# Redesigning a minibinder against a fungal OB fold protein

The target was a DEAD-box helicase OB fold domain-containing protein from Eurotiomycetes, possibly just one domain of it: MEREELELMSTPFDDKKYYENIRRALVSGFFMQVAKKEANGKTYTTVKDNQTVLLHPSTVLGQDSEWVVYNEFVLTTKNYVRTVTGVRGEWLLDIAPNYYDISTFPKGEVKTALIRTQERMQRRQKMKGGR

The starting design was a 94-residue minibinder: PSEEARAAEALARRYGISVDEPQPEEEVFQAASDDEFGDASDPEVRLARRRLLASALYMAYQAVRALETGDPSVSPEERENYRAFLRNLVRALQ

Co-folded model of the target and the binder:
Amino acid sequence: MEREELELMSTPFDDKKYYENIRRALVSGFFMQVAKKEANGKTYTTVKDNQTVLLHPSTVLGQDSEWVVYNEFVLTTKNYVRTVTGVRGEWLLDIAPNYYDISTFPKGEVKTALIRTQERMQRRQKMKGGR
Amino acid sequence: PSEEARAAEALARRYGISVDEPQPEEEVFQAASDDEFGDASDPEVRLARRRLLASALYMAYQAVRALETGDPSVSPEERENYRAFLRNLVRALQ
Repeated sequence: MEREELELMSTPFDDKKYYENIRRALVSGFFMQVAKKEANGKTYTTVKDNQTVLLHPSTVLGQDSEWVVYNEFVLTTKNYVRTVTGVRGEWLLDIAPNYYDISTFPKGEVKTALIRTQERMQRRQKMKGGR
Repeated sequence: PSEEARAAEALARRYGISVDEPQPEEEVFQAASDDEFGDASDPEVRLARRRLLASALYMAYQAVRALETGDPSVSPEERENYRAFLRNLVRALQ
């Protein structure tokens, strides 16, 4: 692809699929660095080691994201995650099914959220192809 | 370096991201929801788009550095995941 075509970008500014694909790429590499928002709306639980964390105070998140990919885990008097990107639970199940094998998850909000996500995907699939 | 790593590095240079430059702690890049990416006339959407690109390219640089230096804290599985990320990111940015 020539440089001018890259600069013009084949995807228009309002193409949500382009930015979705960037976030899916992040999931494909960093699905082990994911945290799920807790019911209290304030803290997150890391999937890898089930730790309660805060988003670093410098984090700017336009809307609440139930799931985030994080670049850094910061150990201080409080545990933070930093450089976070909002992602969808469906992408976790779709892109990394071996890691997100729900049957292997301990009881808790993460497992419950994955189950809920799987049920939504199954309902959507039935509505599209089951009739 | 793999072809995907070279391509990701070239894209990072195009967007002015340096692997040697420390990121400001107060500028943590954050993606907006899918709905926030849909209206380029909105200044907040434009900012969210820039932040997502910067964050993805920064993480691409970190992945490239980990792969090239042979960082012992990065497992073989994580290295394979980094390669998948770089491949998919290059594809998404084309």

The site centered on a helical, largely hydrophobic target surface formed by Y19, I22, A25, L26 and F30. Binder helices 2 and 3 covered it with L52, M59, F85 and L93, while a long binder loop reached toward target residues 58–61 and 82–85.

All structures and binding changes here were computed, not measured. Each round altered the parent, meaning the best binder so far.

Round 1. S33->A/D35->F, in the long loop, was predicted to bind about as well as the parent, which was kept. Binder S33 had only grazed target R23, while binder D35 had formed a salt bridge with target K16. Neither replacement found a stable partner, and binder D34 lost its bridge to target R23, suggesting that these charge pairs contributed little.

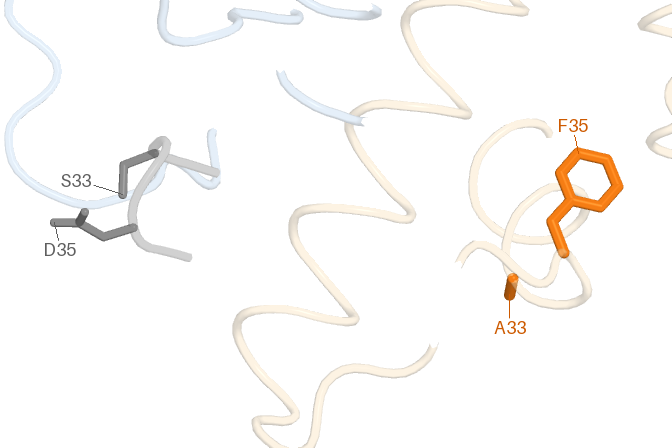
S33->A/D35->F, with the old binder overlaid on the new pose, old side chains gray and new ones orange; target residues, blue in close-ups, are too distant to appear here. Here and below, any dashes link polar atoms that lie close in one sampled model; a bond that most other predictions lack is treated as absent in the text.

Round 2. F29->W/A56->D was predicted to bind far worse and gave no reliable pose. In the parent, loop residue F29 had brushed target T83 and V84, and A56, on helix 2, had sat beside target I22 and L26. Burying a charge against those hydrocarbon side chains would be costly, though the tryptophan could also have contributed.

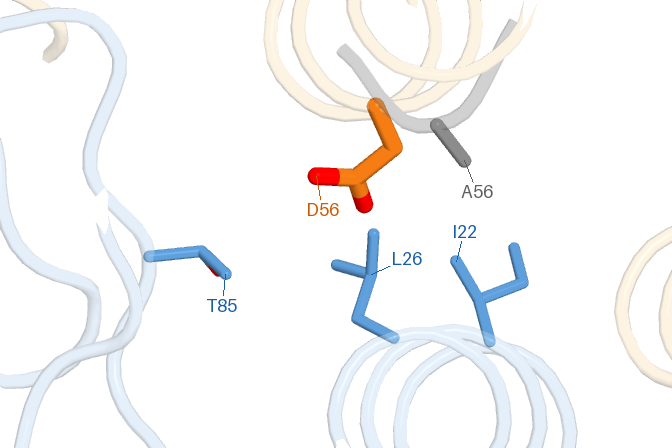
A56->D beside target I22, L26 and T85.

Round 3. With R49->Y/L52->F on helix 2, predicted binding worsened. Binder R49 had hydrogen-bonded to the backbone of target F13 and lain against F13, D14 and Y19; tyrosine kept only Y19. Binder F52 retained the leucine's contacts with target Y19, I22 and R23 and added L26 and T85. Either the extra packing failed to make up for the arginine, or the ring itself fitted poorly.

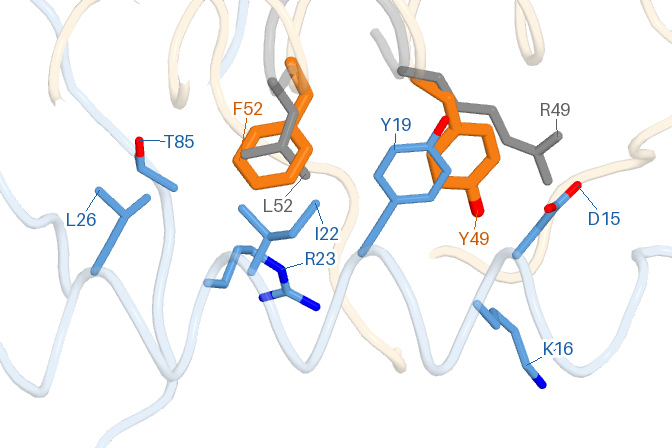
R49->Y/L52->F among target residues including Y19, I22, R23 and L26.

Round 4. L53->E/A56->E, also on helix 2, was predicted to bind much worse, with no trustworthy placement on the target. Binder L53 had lightly touched target Y18 and I22, and binder A56 target I22 and L26. Both probably faced an environment too nonpolar for carboxylates, which need water or polar partners.

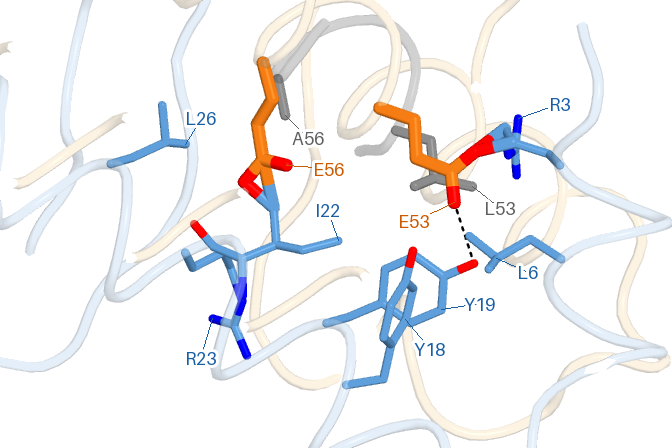
L53->E/A56->E near target Y18, Y19, I22 and L26.

Round 5. The loop substitutions A31->V/E36->D left predicted binding essentially unchanged. Binder position 31 traded packing against target R23 and T85 for a backbone hydrogen bond with G86. Binder position 36 still skimmed target G62 and Q63, and binder R49 gained a salt bridge to target D15. The new bonds brought no net benefit, so the starting design remained the parent.

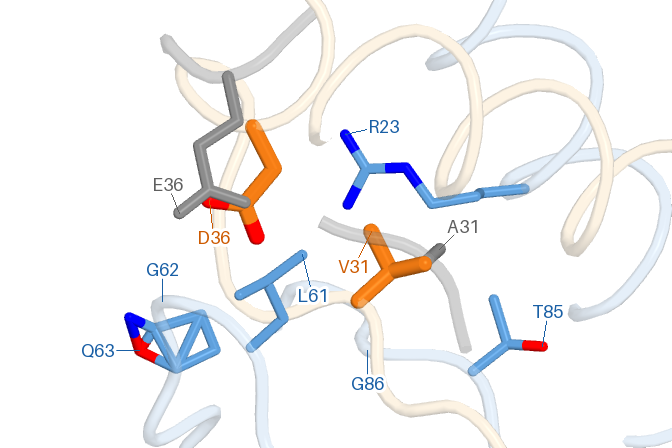
A31->V/E36->D with target R23, G62, Q63, T85 and G86.

Round 6. A40->F/F85->M was predicted to bind worse. Loop position 40, previously unengaged, now rested against target D15. On helix 3, methionine kept F85's contacts with target L26 and F30 but exchanged A25 for G29. Although binder A56 and L89 gained packing, a flexible chain may have filled this patch less well than a rigid ring.

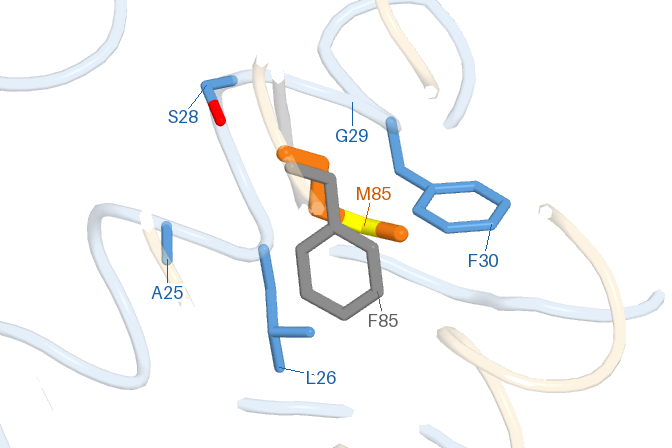
F85->M against target A25, L26, G29 and F30.

Round 7. E26->D/D34->F made little difference to predicted binding. Binder position 26 lost a faint contact with target S58. Binder D34 had paired with target R23 while sitting near the like-charged E20; phenylalanine instead lay against target Y19 and R23, with a backbone hydrogen bond to the latter. The pose moved, and gains and losses apparently cancelled.

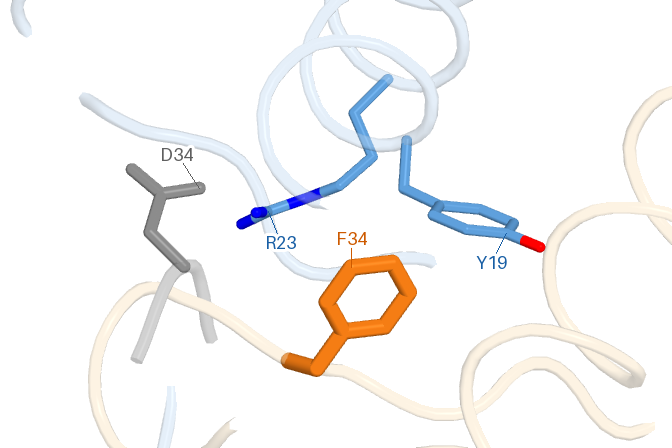
D34->F with target Y19 and R23, the old binder overlaid on the new pose.

Round 8. For S33->G/E36->W, predicted binding was level with the parent's. The glycine only skirted target R23, Q63 and S65, while tryptophan turned a glancing contact with target G62 and Q63 into real packing. Elsewhere the binder loop let go of target T83 and V84, perhaps offsetting any gain.

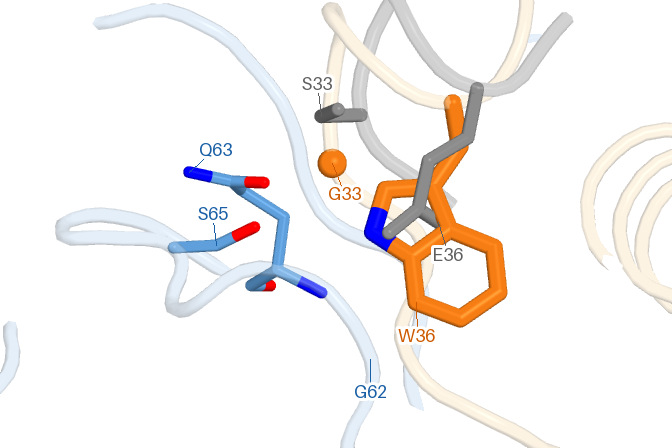
S33->G/E36->W near target G62, Q63 and S65.

Round 9. F37->Q/A40->P was predicted to bind neither better nor worse. Binder F37's packing against target Y19 dwindled to a light touch, and the proline just reached target D14. In a shifted pose, the loop lost other packing but gained backbone hydrogen bonds with target V84 and R23, suggesting it had several comparable arrangements.

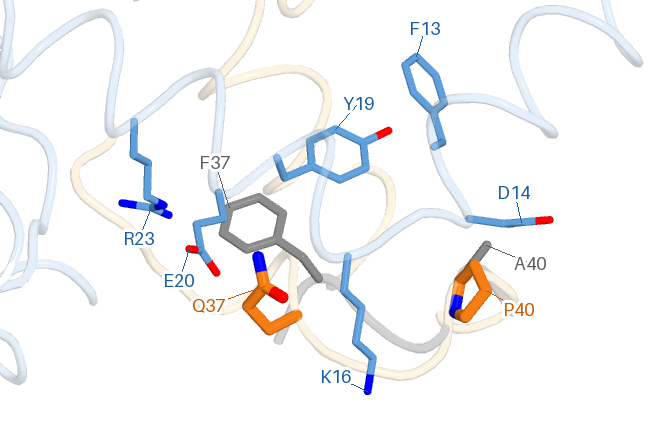
F37->Q/A40->P near target D14, K16, Y19 and E20.

Round 10. Y82->F/Q94->A barely altered predicted binding, and the parent stayed. Binder position 82, on helix 3, leaned on target F30 with or without its hydroxyl, which therefore seemed dispensable. The binder's last residue swapped a slight contact with target S10 for a backbone hydrogen bond to T11, while the pose shifted and the long loop shed some packing.

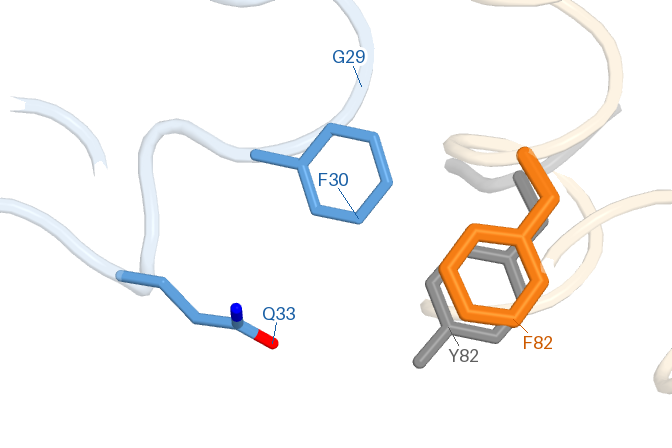
Y82->F beside target G29, F30 and Q33.

Round 11. A31->G/Y58->E was predicted to bind better and became the parent. Glycine gave up the alanine's packing against target R23 and T85. On helix 2, Y58 had grazed target N71, and glutamate grazed N71 and T83. These contacts did not explain the gain. It may have come from the altered pose, in which binder E36 and R51 met target L61, and E36 hydrogen-bonded to the backbone of target G62.

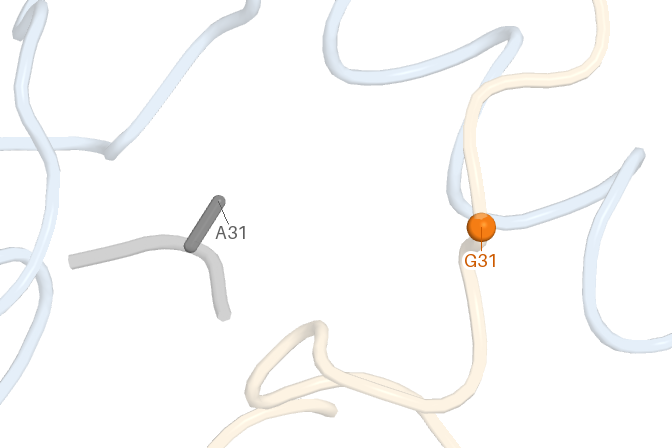
A31->G, with the old binder overlaid on the new pose and no target residue near enough to draw.

Round 12. E27->Y/A56->W was predicted to bind far worse than the new parent. Binder E27 had touched target K17 and formed a salt bridge with R24; tyrosine did neither. Tryptophan pressed against target I22, but the pose moved and binder R51 lost target L61. Crowding at position 56 was a plausible cause, as was the missing bridge.

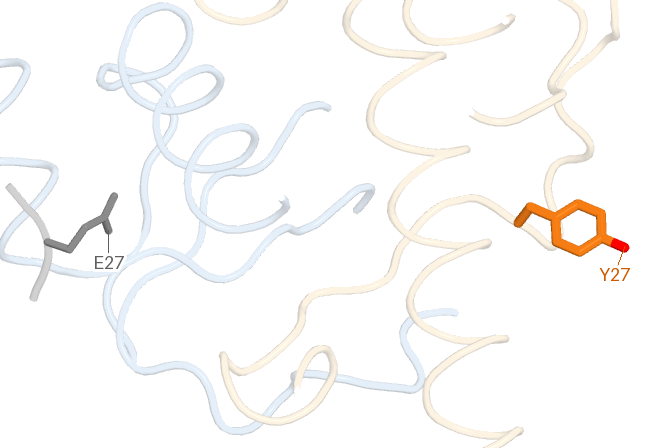
E27->Y, with the old binder overlaid on the new pose and no target residue within drawing range.

Round 13. With Q62->D/Y82->R, the design was predicted to bind better, and both substitutions were carried forward. Binder position 62, on helix 2, kept its hydrogen bond to target N71. The new arginine preserved the tyrosine's packing against target F30 and added hydrogen bonds to target Q33 and the G29 backbone, as suits a long side chain with a polar tip. As the pose shifted, binder E58 gained a salt bridge with the target's own R82 and a hydrogen bond to target T83. Either set of new bonds could have helped.

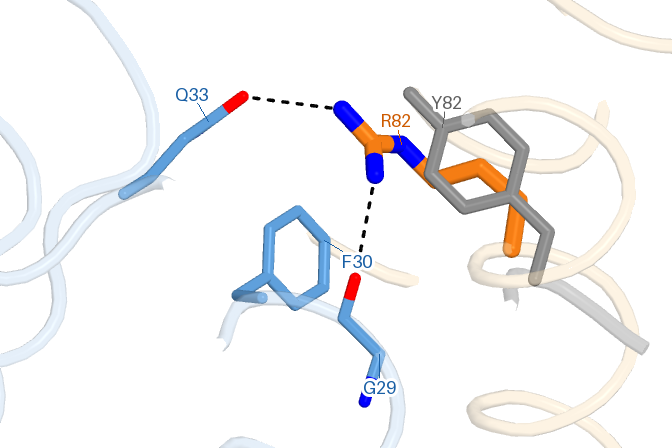
Y82->R with target G29, F30 and Q33.

Round 14. Q30->R/D42->N produced no clear change in predicted binding and was not kept. Neither loop position had held the target in this parent, and the arginine merely brushed target E20 and R24. Binder F37 regained target Y19 without evident benefit.

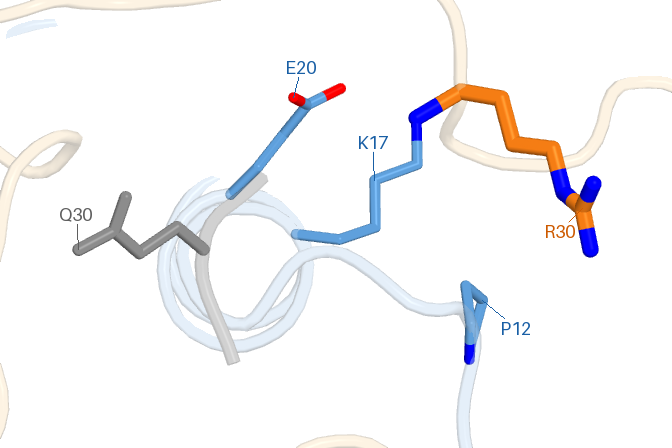
Q30->R near target P12, K17 and E20, the old binder overlaid on the new pose.

Round 15. Predicted binding was worse for S33->G/S55->D. Binder S55, on helix 2, had lightly met target T83 and T85; aspartate sat against T83 without gaining a salt bridge. Binder position 33 went from unengaged to skimming target K17, and the shifted binder lost its hold on target L61 and G62 despite new contacts elsewhere. Since S33->G had been tolerated in round 8, the aspartate was the likelier cause.

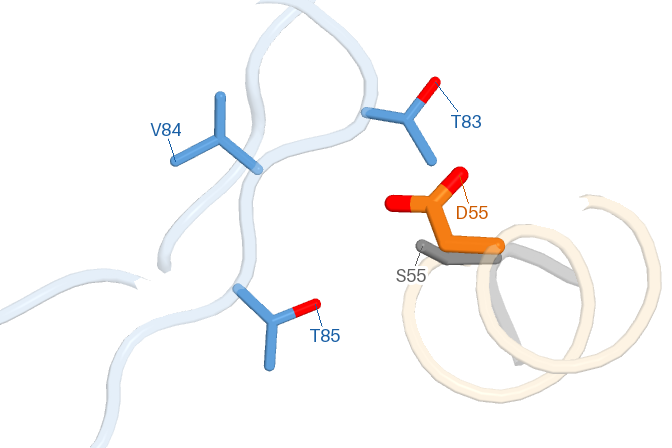
S55->D beside target T83, V84 and T85.

Round 16. R82->Q/L89->G, on helix 3, was predicted to bind far worse, leaving no dependable pose. Binder R82 had engaged target G29, F30 and Q33, and binder L89 had covered target I22. Glutamine has less reach, while glycine removes hydrophobic packing and tends to destabilize helices, so both may have hurt.

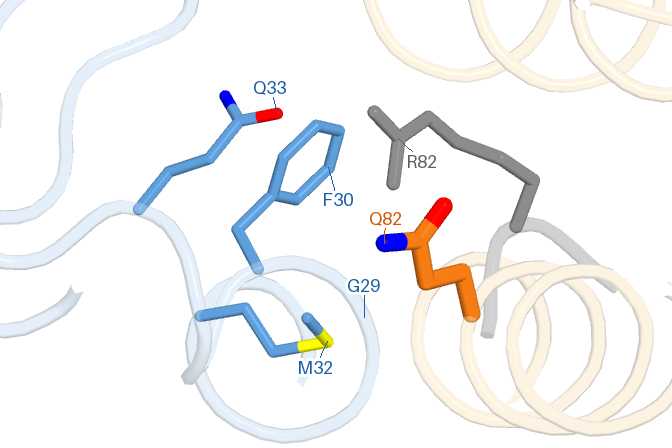
R82->Q near target G29, F30, M32 and Q33, the variant overlaid on the parent's pose.

Round 17. A32->T/A84->V was predicted to bind much like the parent, which was retained. Loop position 32 made no lasting contact either way. On helix 3, valine firmed up the alanine's slight contact with target S28, a small polar residue that probably offered little hydrophobic reward.

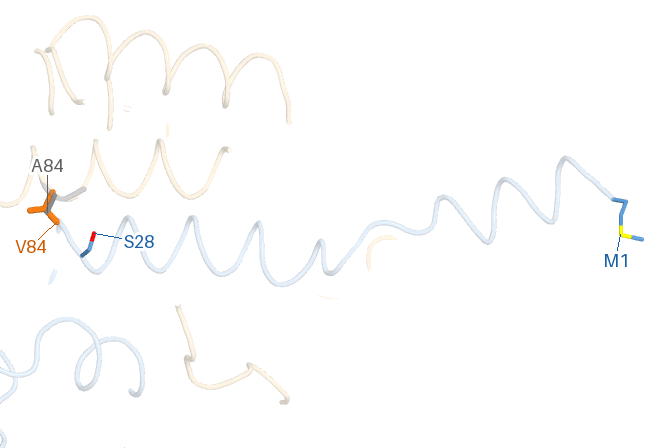
A84->V with target M1 and S28.

The best design came from round 13. It carried A31->G/Y58->E/Q62->D/Y82->R and was predicted to bind far better than the start: PSEEARAAEALARRYGISVDEPQPEEEVFQGASDDEFGDASDPEVRLARRRLLASALEMAYDAVRALETGDPSVSPEERENRRAFLRNLVRALQ

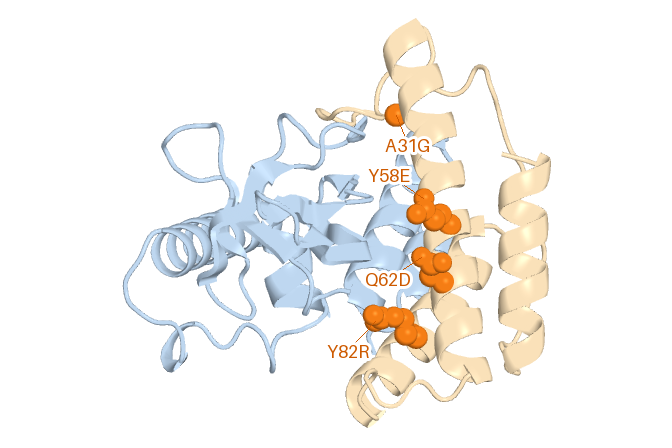
The final complex, with the target pale blue, the binder pale orange and side chains that differ from the start as orange spheres.

The predictions favored a hydrophobic center with a polar rim. In the center, binder L52, L53, M59, F85, L89, A92 and L93 covered target Y19, I22, A25, L26 and F30, with an apparent preference for an aromatic ring at binder position 85 and a small nonpolar residue at 56.

At the rim, they favored binder arginines at 49, facing target D15 and Y19, and at 82, facing target G29, F30 and Q33. Acidic side chains at binder 58 and 62 suited target R82, T83 and N71. The long loop tolerated most changes, and extra contacts there seldom paid off.

The predictions argued against acids at binder 53, 55 and 56, bulk at 56, and loss of the side chain at 89. Because substitutions always came in pairs, these preferences for individual positions remain inferences.